# Side-chain changes in a nanobody designed against 2-oxo-tetronate isomerase

The target is 2-oxo-tetronate isomerase, with the sequence: MPNFAANLSMMFTELPFLDRFAAAREAGFDAVEFLFPYAVEARQIAMRLERHHLQLAVFNFPPGDWEHGERGIACDPRRGEEFRTNVQLALNYALALGAKQLHCMSGIVPPGMSLERARQSLIGNLQFAADACRPHGINVLIEPINRFDMPGYFLNHSQQAADVIADCQRSNIFLQYDIYHMQRMEGELSNTIRALLPLIRHIQIADTPGRHEPGTGEINYRHLFKLLDQVGYVGWVGCEYRPASDTVAGLGWREQLTTATGTTGA

The starting nanobody has the sequence: QVQLQESGGGLVQPGGSLRLSCAASGFTIDSYHMSWVRQAPGEGREWVSSISKGGGRTYYADSVKGRFTIARDNVKNTLYLLMDSLKSDDTAVYYCARTYEYTAAESWGQGTQVTVSS

Predicted starting complex, target first:
Amino acid sequence: MPNFAANLSMMFTELPFLDRFAAAREAGFDAVEFLFPYAVEARQIAMRLERHHLQLAVFNFPPGDWEHGERGIACDPRRGEEFRTNVQLALNYALALGAKQLHCMSGIVPPGMSLERARQSLIGNLQFAADACRPHGINVLIEPINRFDMPGYFLNHSQQAADVIADCQRSNIFLQYDIYHMQRMEGELSNTIRALLPLIRHIQIADTPGRHEPGTGEINYRHLFKLLDQVGYVGWVGCEYRPASDTVAGLGWREQLTTATGTTGA
Amino acid sequence: QVQLQESGGGLVQPGGSLRLSCAASGFTIDSYHMSWVRQAPGEGREWVSSISKGGGRTYYADSVKGRFTIARDNVKNTLYLLMDSLKSDDTAVYYCARTYEYTAAESWGQGTQVTVSS
């Protein structure tokens, strides 16, 4: 059975952020993830993680101005100083929270900028982030994201991400493979997971259409959860979806989509 | 500008009732999950109750379940907390809050004091 982590940036949003940790524990999660903790003191989050015995699977570097459409700044060579400051802020949070993985959003390619220039900016910034994180045992993750939800996003394909990782030439940069995004961009989910498994350190799930719970759309999650167990994936599986209704009311998929594989005749 | 202003607190005896109000401006209260939280002297914040966007579902902490009722009036853009059977443990400053997705940010009012004392 996969190790599910609750994404507190999209799940349990019926509650204030700091109250979502208790709700995730009560719902049976052993781990959480979130996107951007920076509006809350790290100590307040650390207290909830400790009190509720939750592991923190991943969170993101600061994304720039999220409210005004920025989705990461790493691919913008004009913002290198800001990126380096952001790495230090994220690292301070990661050390306080016990996080071992940080996601670097590539960003939207600036108007008029060549893809090669954006790519070289991303590589340089990833190398800096990886070097800053490595002494602390922290991995940097990159995630290909579908271009329909984020038009102009630099990083859209799994092989593109693998090539960037290779060109960075760092031992602590890995892939965050979001099944929802990859279904929308490229498909071939099982084959890609097998092929890229050595690079994958985090997996995320949602269904399509609608980005709701597994089982509400076209992705065969019963098959994919069985696959993850068969290939020996032991990392977290982040539940990054928009509940179709109440968060807790929608959690039945965990039992329904994993229990049938438990009838192996043991 | 998002603004939240609580009112309706006061001094009340055990077993008494109060109605708290939270007037919202700068956004439509129906479009967001809204919460009441409280903070007793020398303690951290405690979640009390939430109402879903659209108003279809309500949620309560075990400590207040059956005694408190959250409601809202979309015409007045106002959130309410109806408090019955008040106990000394309910003494706190009560805040209303709008929760956010994606970030850890929250919008808070300045709070209203509720004191339950015999």

Every structure and binding outcome below is computed rather than measured.

## The CDR1 and CDR3 loops

The first mutant, H33L+E101Q, is predicted to bind far more weakly than the starting design, which remains the incumbent. Originally the binder's His33 rests against target Thr13 and Glu14, and its Glu101 against the same threonine. The mutant loses a polar ring and a negative charge, and cannot be placed reliably on the target. This pair alone does not show which change is responsible.

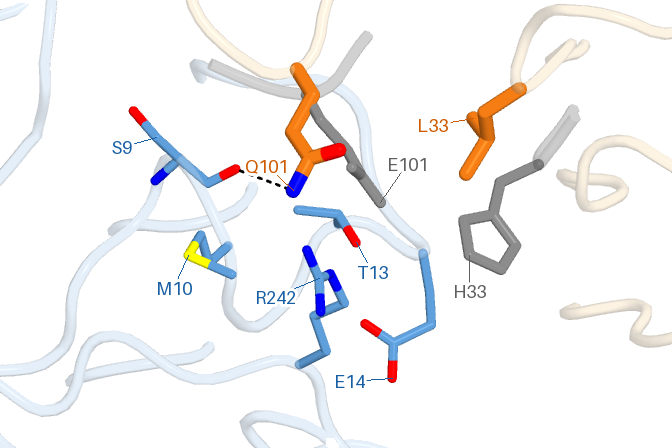
H33L+E101Q near target Thr13, Glu14 and Arg242, with old side chains in gray, new ones in orange and target residues in blue. Here and below, any dashes link polar atoms that lie close in one sampled model; only those that persist from model to model count as bonds in the text.

With Y102E, the binder's predicted hold on the target loosens, so Tyr102 stays. The tyrosine lies against target Met10, Leu35 and Trp66, and hydrogen-bonds to Arg242 and, through its backbone, to Ser9. Glutamate forms a salt bridge with that arginine but gives up the Met10 and Ser9 contacts, while binder Ala104 loses target Phe36 and Pro37. A charge pair seems poor compensation for an aromatic ring on this largely hydrophobic patch.

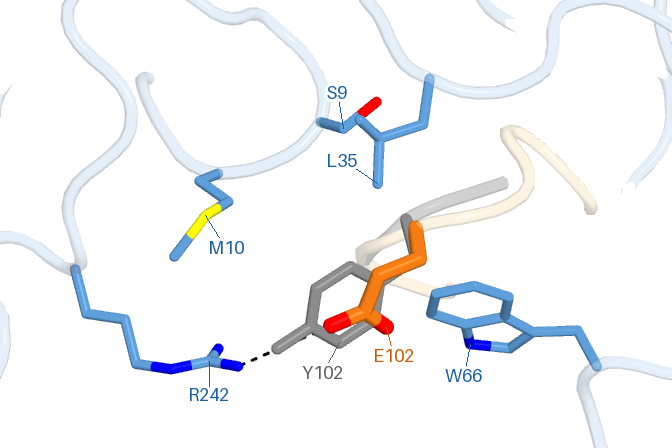
Y102E among target Ser9, Met10, Leu35, Trp66 and Arg242.

Introduced into the incumbent, Y100S produces a large gain in predicted binding and is carried forward. Either residue hydrogen-bonds to target Arg20 through its backbone, which needs no ring. With serine, binder Glu106 gains a salt bridge to that arginine, although binder Tyr102 lets go of target Ser9, and Ala104 of target Pro37. The smaller side chain may give CDR3 room to settle.

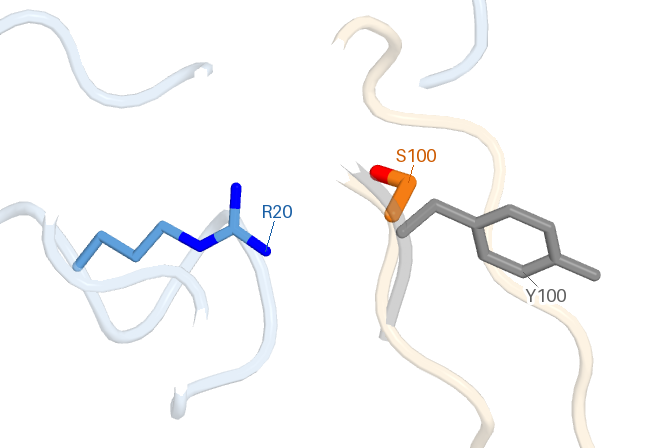
Y100S beside target Arg20.

Between S35Y and the incumbent, the predicted advantage goes to the incumbent. Ser35 of CDR1 touches target Pro16. Tyrosine keeps this contact, adds packing against target Leu15, and hydrogen-bonds to Arg20 and the Thr13 and Leu15 backbones. However, binder His33, Trp47 and Thr99 lose contacts with target Glu14, Asp19 and Thr13, respectively, suggesting that the ring fits at its neighbours' expense.

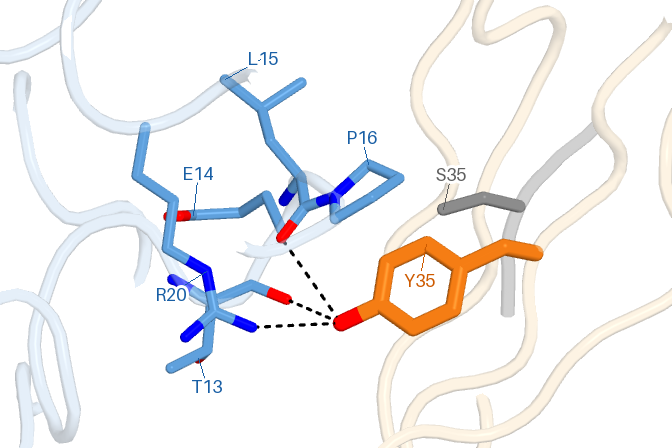
S35Y with target Thr13, Leu15, Pro16 and Arg20.

The D30N+T99L mutant is judged better in predicted binding and becomes the incumbent. In CDR3, leucine forfeits the hydrogen bond from Thr99 to the target's Thr13 backbone, but offers a wholly nonpolar side chain to target Leu15 and Pro16. Elsewhere, binder Arg57 reaches target Ser245, while the binder's His33, Ser35 and Trp47 lose some packing. Position 30 in CDR1 has no lasting contact before or after, so leucine is the likelier contributor, though it is not tested alone.

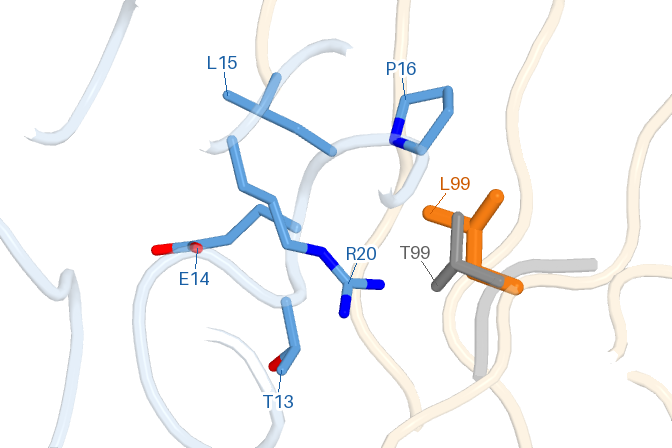
T99L with target Thr13, Leu15 and Pro16.

## The CDR2 edge

Set against the incumbent, R57T is indistinguishable in predicted binding and is not kept. Binder Arg57 leans on Ser245 in a target loop, whereas the shorter threonine makes no persistent contact. The arginine's contact therefore appears to contribute little.

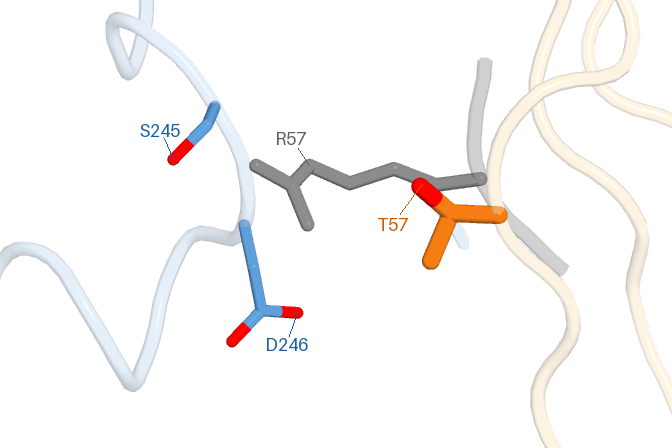
R57T near target Ser245 and Asp246.

## CDR3 and its neighbours

The L99K+S100T mutant is expected to bind far more weakly than the incumbent. Binder Leu99 normally covers target Leu15 and Pro16, and the Ser100 backbone bonds to target Arg20, but the mutant yields no dependable complex. A charge on that nonpolar surface could be costly, as could a branched side chain at position 100; the effects cannot be separated.

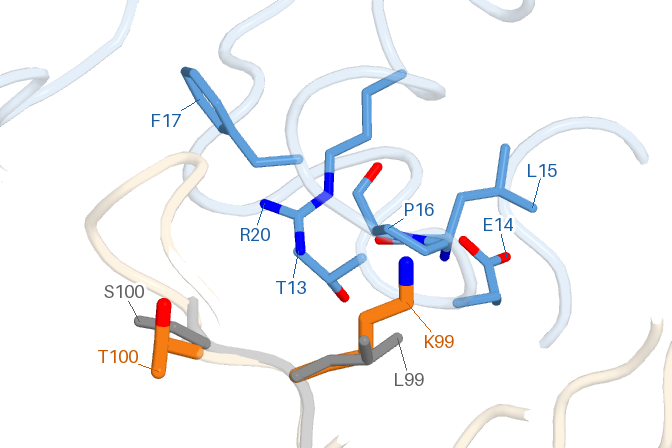
L99K+S100T laid onto the earlier design's pose, near target Leu15, Pro16 and Arg20.

With T103F+A104V, the modelled hold loosens sharply, and neither change is retained. In the incumbent, Thr103 sits against target Trp66 and Ala104 against target Phe17. Larger hydrophobic residues might seem suited to these aromatic partners, yet the mutant's position on the target becomes uncertain. This stretch of CDR3 may lack room for one or both.

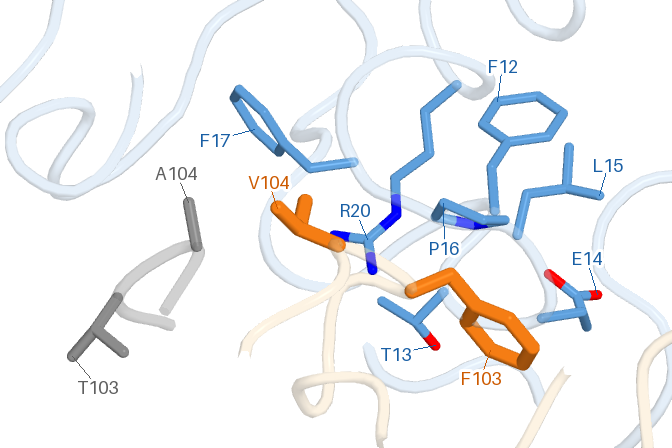
T103F+A104V superimposed on the earlier design's pose, with target Phe12 through Phe17 and Arg20.

Introducing H33L+A105W produces a large loss in predicted binding, and the incumbent stands. Binder His33 lies against target Thr13, whereas leucine only grazes Thr13 and Glu14. In CDR3, tryptophan turns the marginal contact of Ala105 with target Ala39 into fuller packing. Both mutants containing Leu33 fare badly, which casts suspicion on that change without clearing the tryptophan.

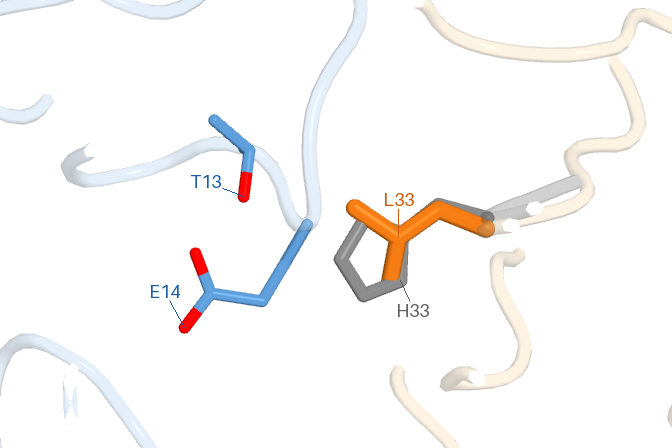
H33L beside target Thr13 and Glu14.

E101Q against the incumbent is a predicted tie, so Glu101 stays. The glutamate rests on target Thr13, while glutamine only brushes target Ser9, Met10 and Arg20, and binder Leu99 picks up target Glu14. The charge at position 101 thus seems dispensable. This also points to H33L as the liability in the first mutant, although the background has since changed.

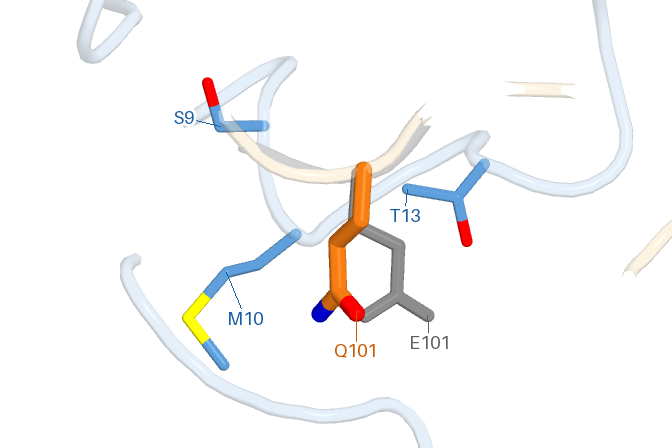
E101Q with target Ser9, Met10 and Thr13.

The L99E+T103I mutant is judged far worse than the incumbent in computed binding. It replaces Leu99, on target Leu15 and Pro16, and Thr103, on target Trp66, and no trustworthy arrangement emerges. A carboxylate would be costly to strip of water against nonpolar residues, consistent with the earlier lysine result, but the bulkier isoleucine may also contribute.

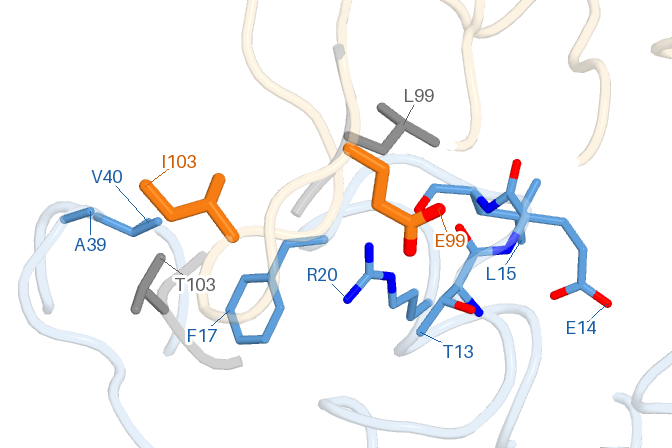
L99E+T103I laid onto the earlier design's pose, with target Leu15, Phe17, Arg20, Ala39 and Val40.

When L99H+S100H is set against the incumbent, its predicted binding is inferior. His99 preserves leucine's contacts with target Leu15 and Pro16, adds Glu14, and hydrogen-bonds to the target backbone at Thr13 and Leu15. His100 bonds to target Glu67, but the backbone bond to target Arg20 disappears, and binder Glu101 leaves target Thr13. As with S35Y, new hydrogen bonds apparently fail to repay what they displace.

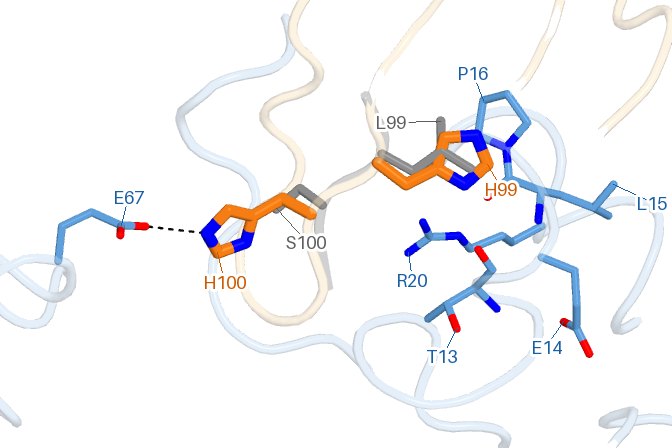
L99H+S100H among target Thr13, Leu15, Pro16, Arg20 and Glu67.

The E106D mutant is predicted to bind far more weakly than the incumbent. Binder Glu106 lies along target Pro16 and Phe17 and hydrogen-bonds to the Phe17 backbone at the start of a helix, where exposed amides commonly welcome a carboxylate. Aspartate keeps the charge but is one methylene shorter, and gives no reliable complex. Reach therefore seems essential here.

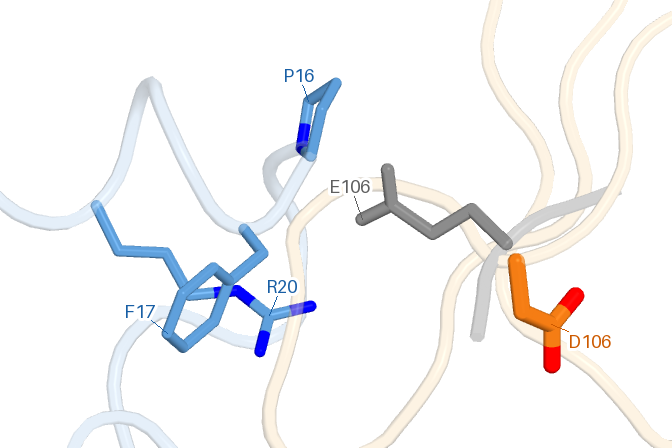
E106D superimposed on the earlier design's pose, beside target Pro16, Phe17 and Arg20.

## The CDRs around target Thr13 to Arg20

With Y59N, the predicted hold loosens greatly, and Tyr59 is retained. This CDR2 tyrosine lies against target Glu14, while the asparagine mutant has no well-defined placement. A short amide probably cannot replace the ring's broad surface, although that contact hardly explains so large a loss.

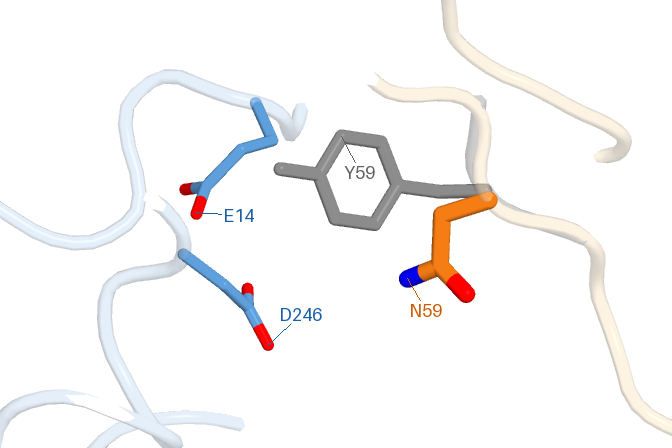
Y59N laid onto the earlier design's pose, near target Glu14 and Asp246.

Introduced into the incumbent, L99Y+E101R produces a large loss in modelled binding and is set aside. Leu99 had covered target Leu15 and Pro16, and Glu101 had touched target Thr13; the mutant's contacts are too uncertain to describe. Tyrosine may crowd the leucine's site, and arginine may be repelled by target Arg242, but neither explanation is tested separately.

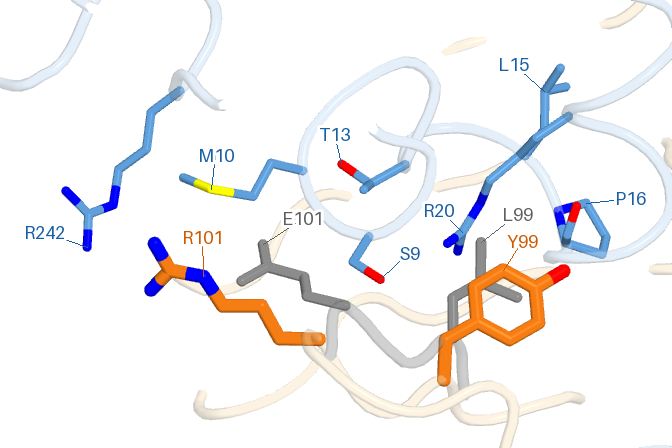
L99Y+E101R with target Thr13, Leu15, Pro16 and Arg242.

Comparing S100W with the incumbent gives the predicted advantage to the incumbent. The backbone hydrogen bond to target Arg20 survives, so the contacts do not explain the decline. Together with the earlier comparison of tyrosine and serine, it suggests that this CDR3 position accommodates large rings poorly.

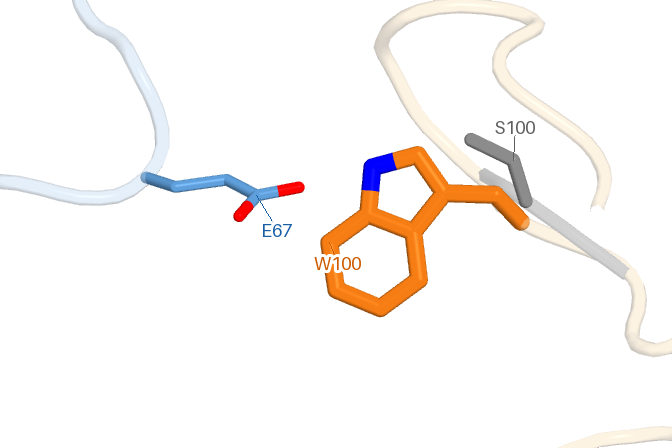
S100W shown with target Glu67.

The H33N+S52T mutant is judged better in predicted binding, and both changes are kept. In CDR1, Asn33 replaces histidine's packing against target Thr13 with a hydrogen bond to its backbone, which a leucine side chain could not supply. In CDR2, Ser52 has no stable contact and Thr52 just reaches target Glu14. Binder Tyr102 also gains a hydrogen bond to target Arg242. Asparagine offers the more obvious explanation, but the gain belongs to the pair.

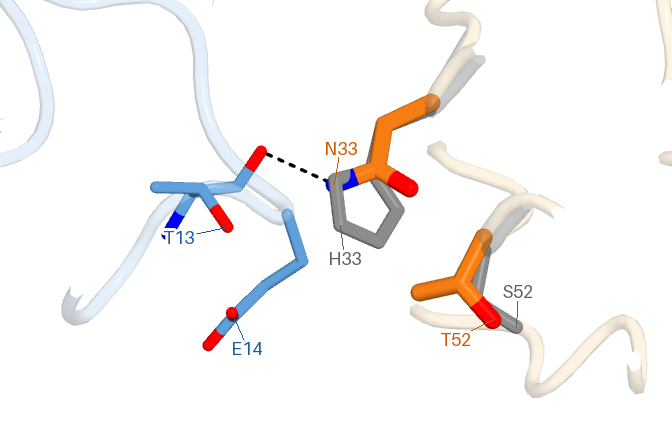
H33N+S52T beside target Thr13 and Glu14.

## The interface as a whole

The best design overall carries D30N+H33N+S52T+T99L+Y100S and is predicted to bind far better than the starting nanobody, with a confidently modelled interface.

Its sequence is: QVQLQESGGGLVQPGGSLRLSCAASGFTINSYNMSWVRQAPGEGREWVSSITKGGGRTYYADSVKGRFTIARDNVKNTLYLLMDSLKSDDTAVYYCARLSEYTAAESWGQGTQVTVSS

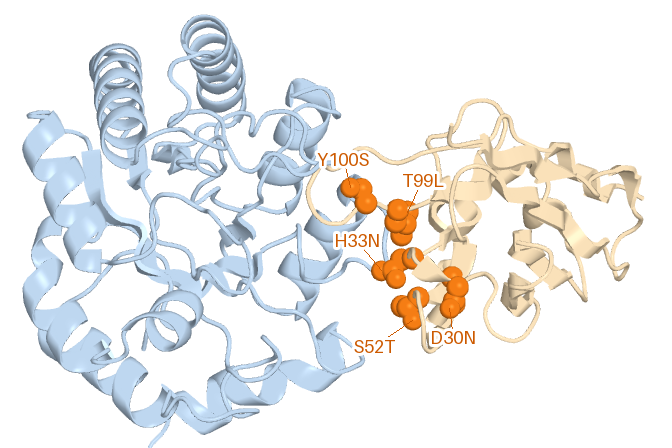
The final complex, with the target in pale blue, the binder in pale orange and side chains that differ from the start as orange spheres.

The predictions favor a binder that grips the target from the Thr13 loop to Arg20 in the following helix. Binder Leu99 and framework Trp47 provide nonpolar cover for target Leu15 and Pro16. Around them, the polar side chains of binder Asn33, Ser50 and Glu106 bond to the target backbone at Thr13, Glu14 and Phe17, respectively, and framework Arg45 pairs with target Asp19.

Single changes give the clearest guidance on the binder. They favor a small serine at positions 35 and 100, the full length of glutamate at 106, tyrosine at 59 against target Glu14 and Asp246, and tyrosine at 102 against target Met10, Leu35 and Trp66. Position 57 tolerates threonine, and position 101 tolerated glutamine when tested, although Glu101 forms a salt bridge with target Arg242 in the final model.

Paired changes argue more tentatively against leucine at 33, charged or aromatic residues at 99, arginine at 101 and added bulk at 103 to 105. Overall, the predictions favor side chains that fit the available space and preserve their neighbours' contacts over larger ones that simply touch more of the target.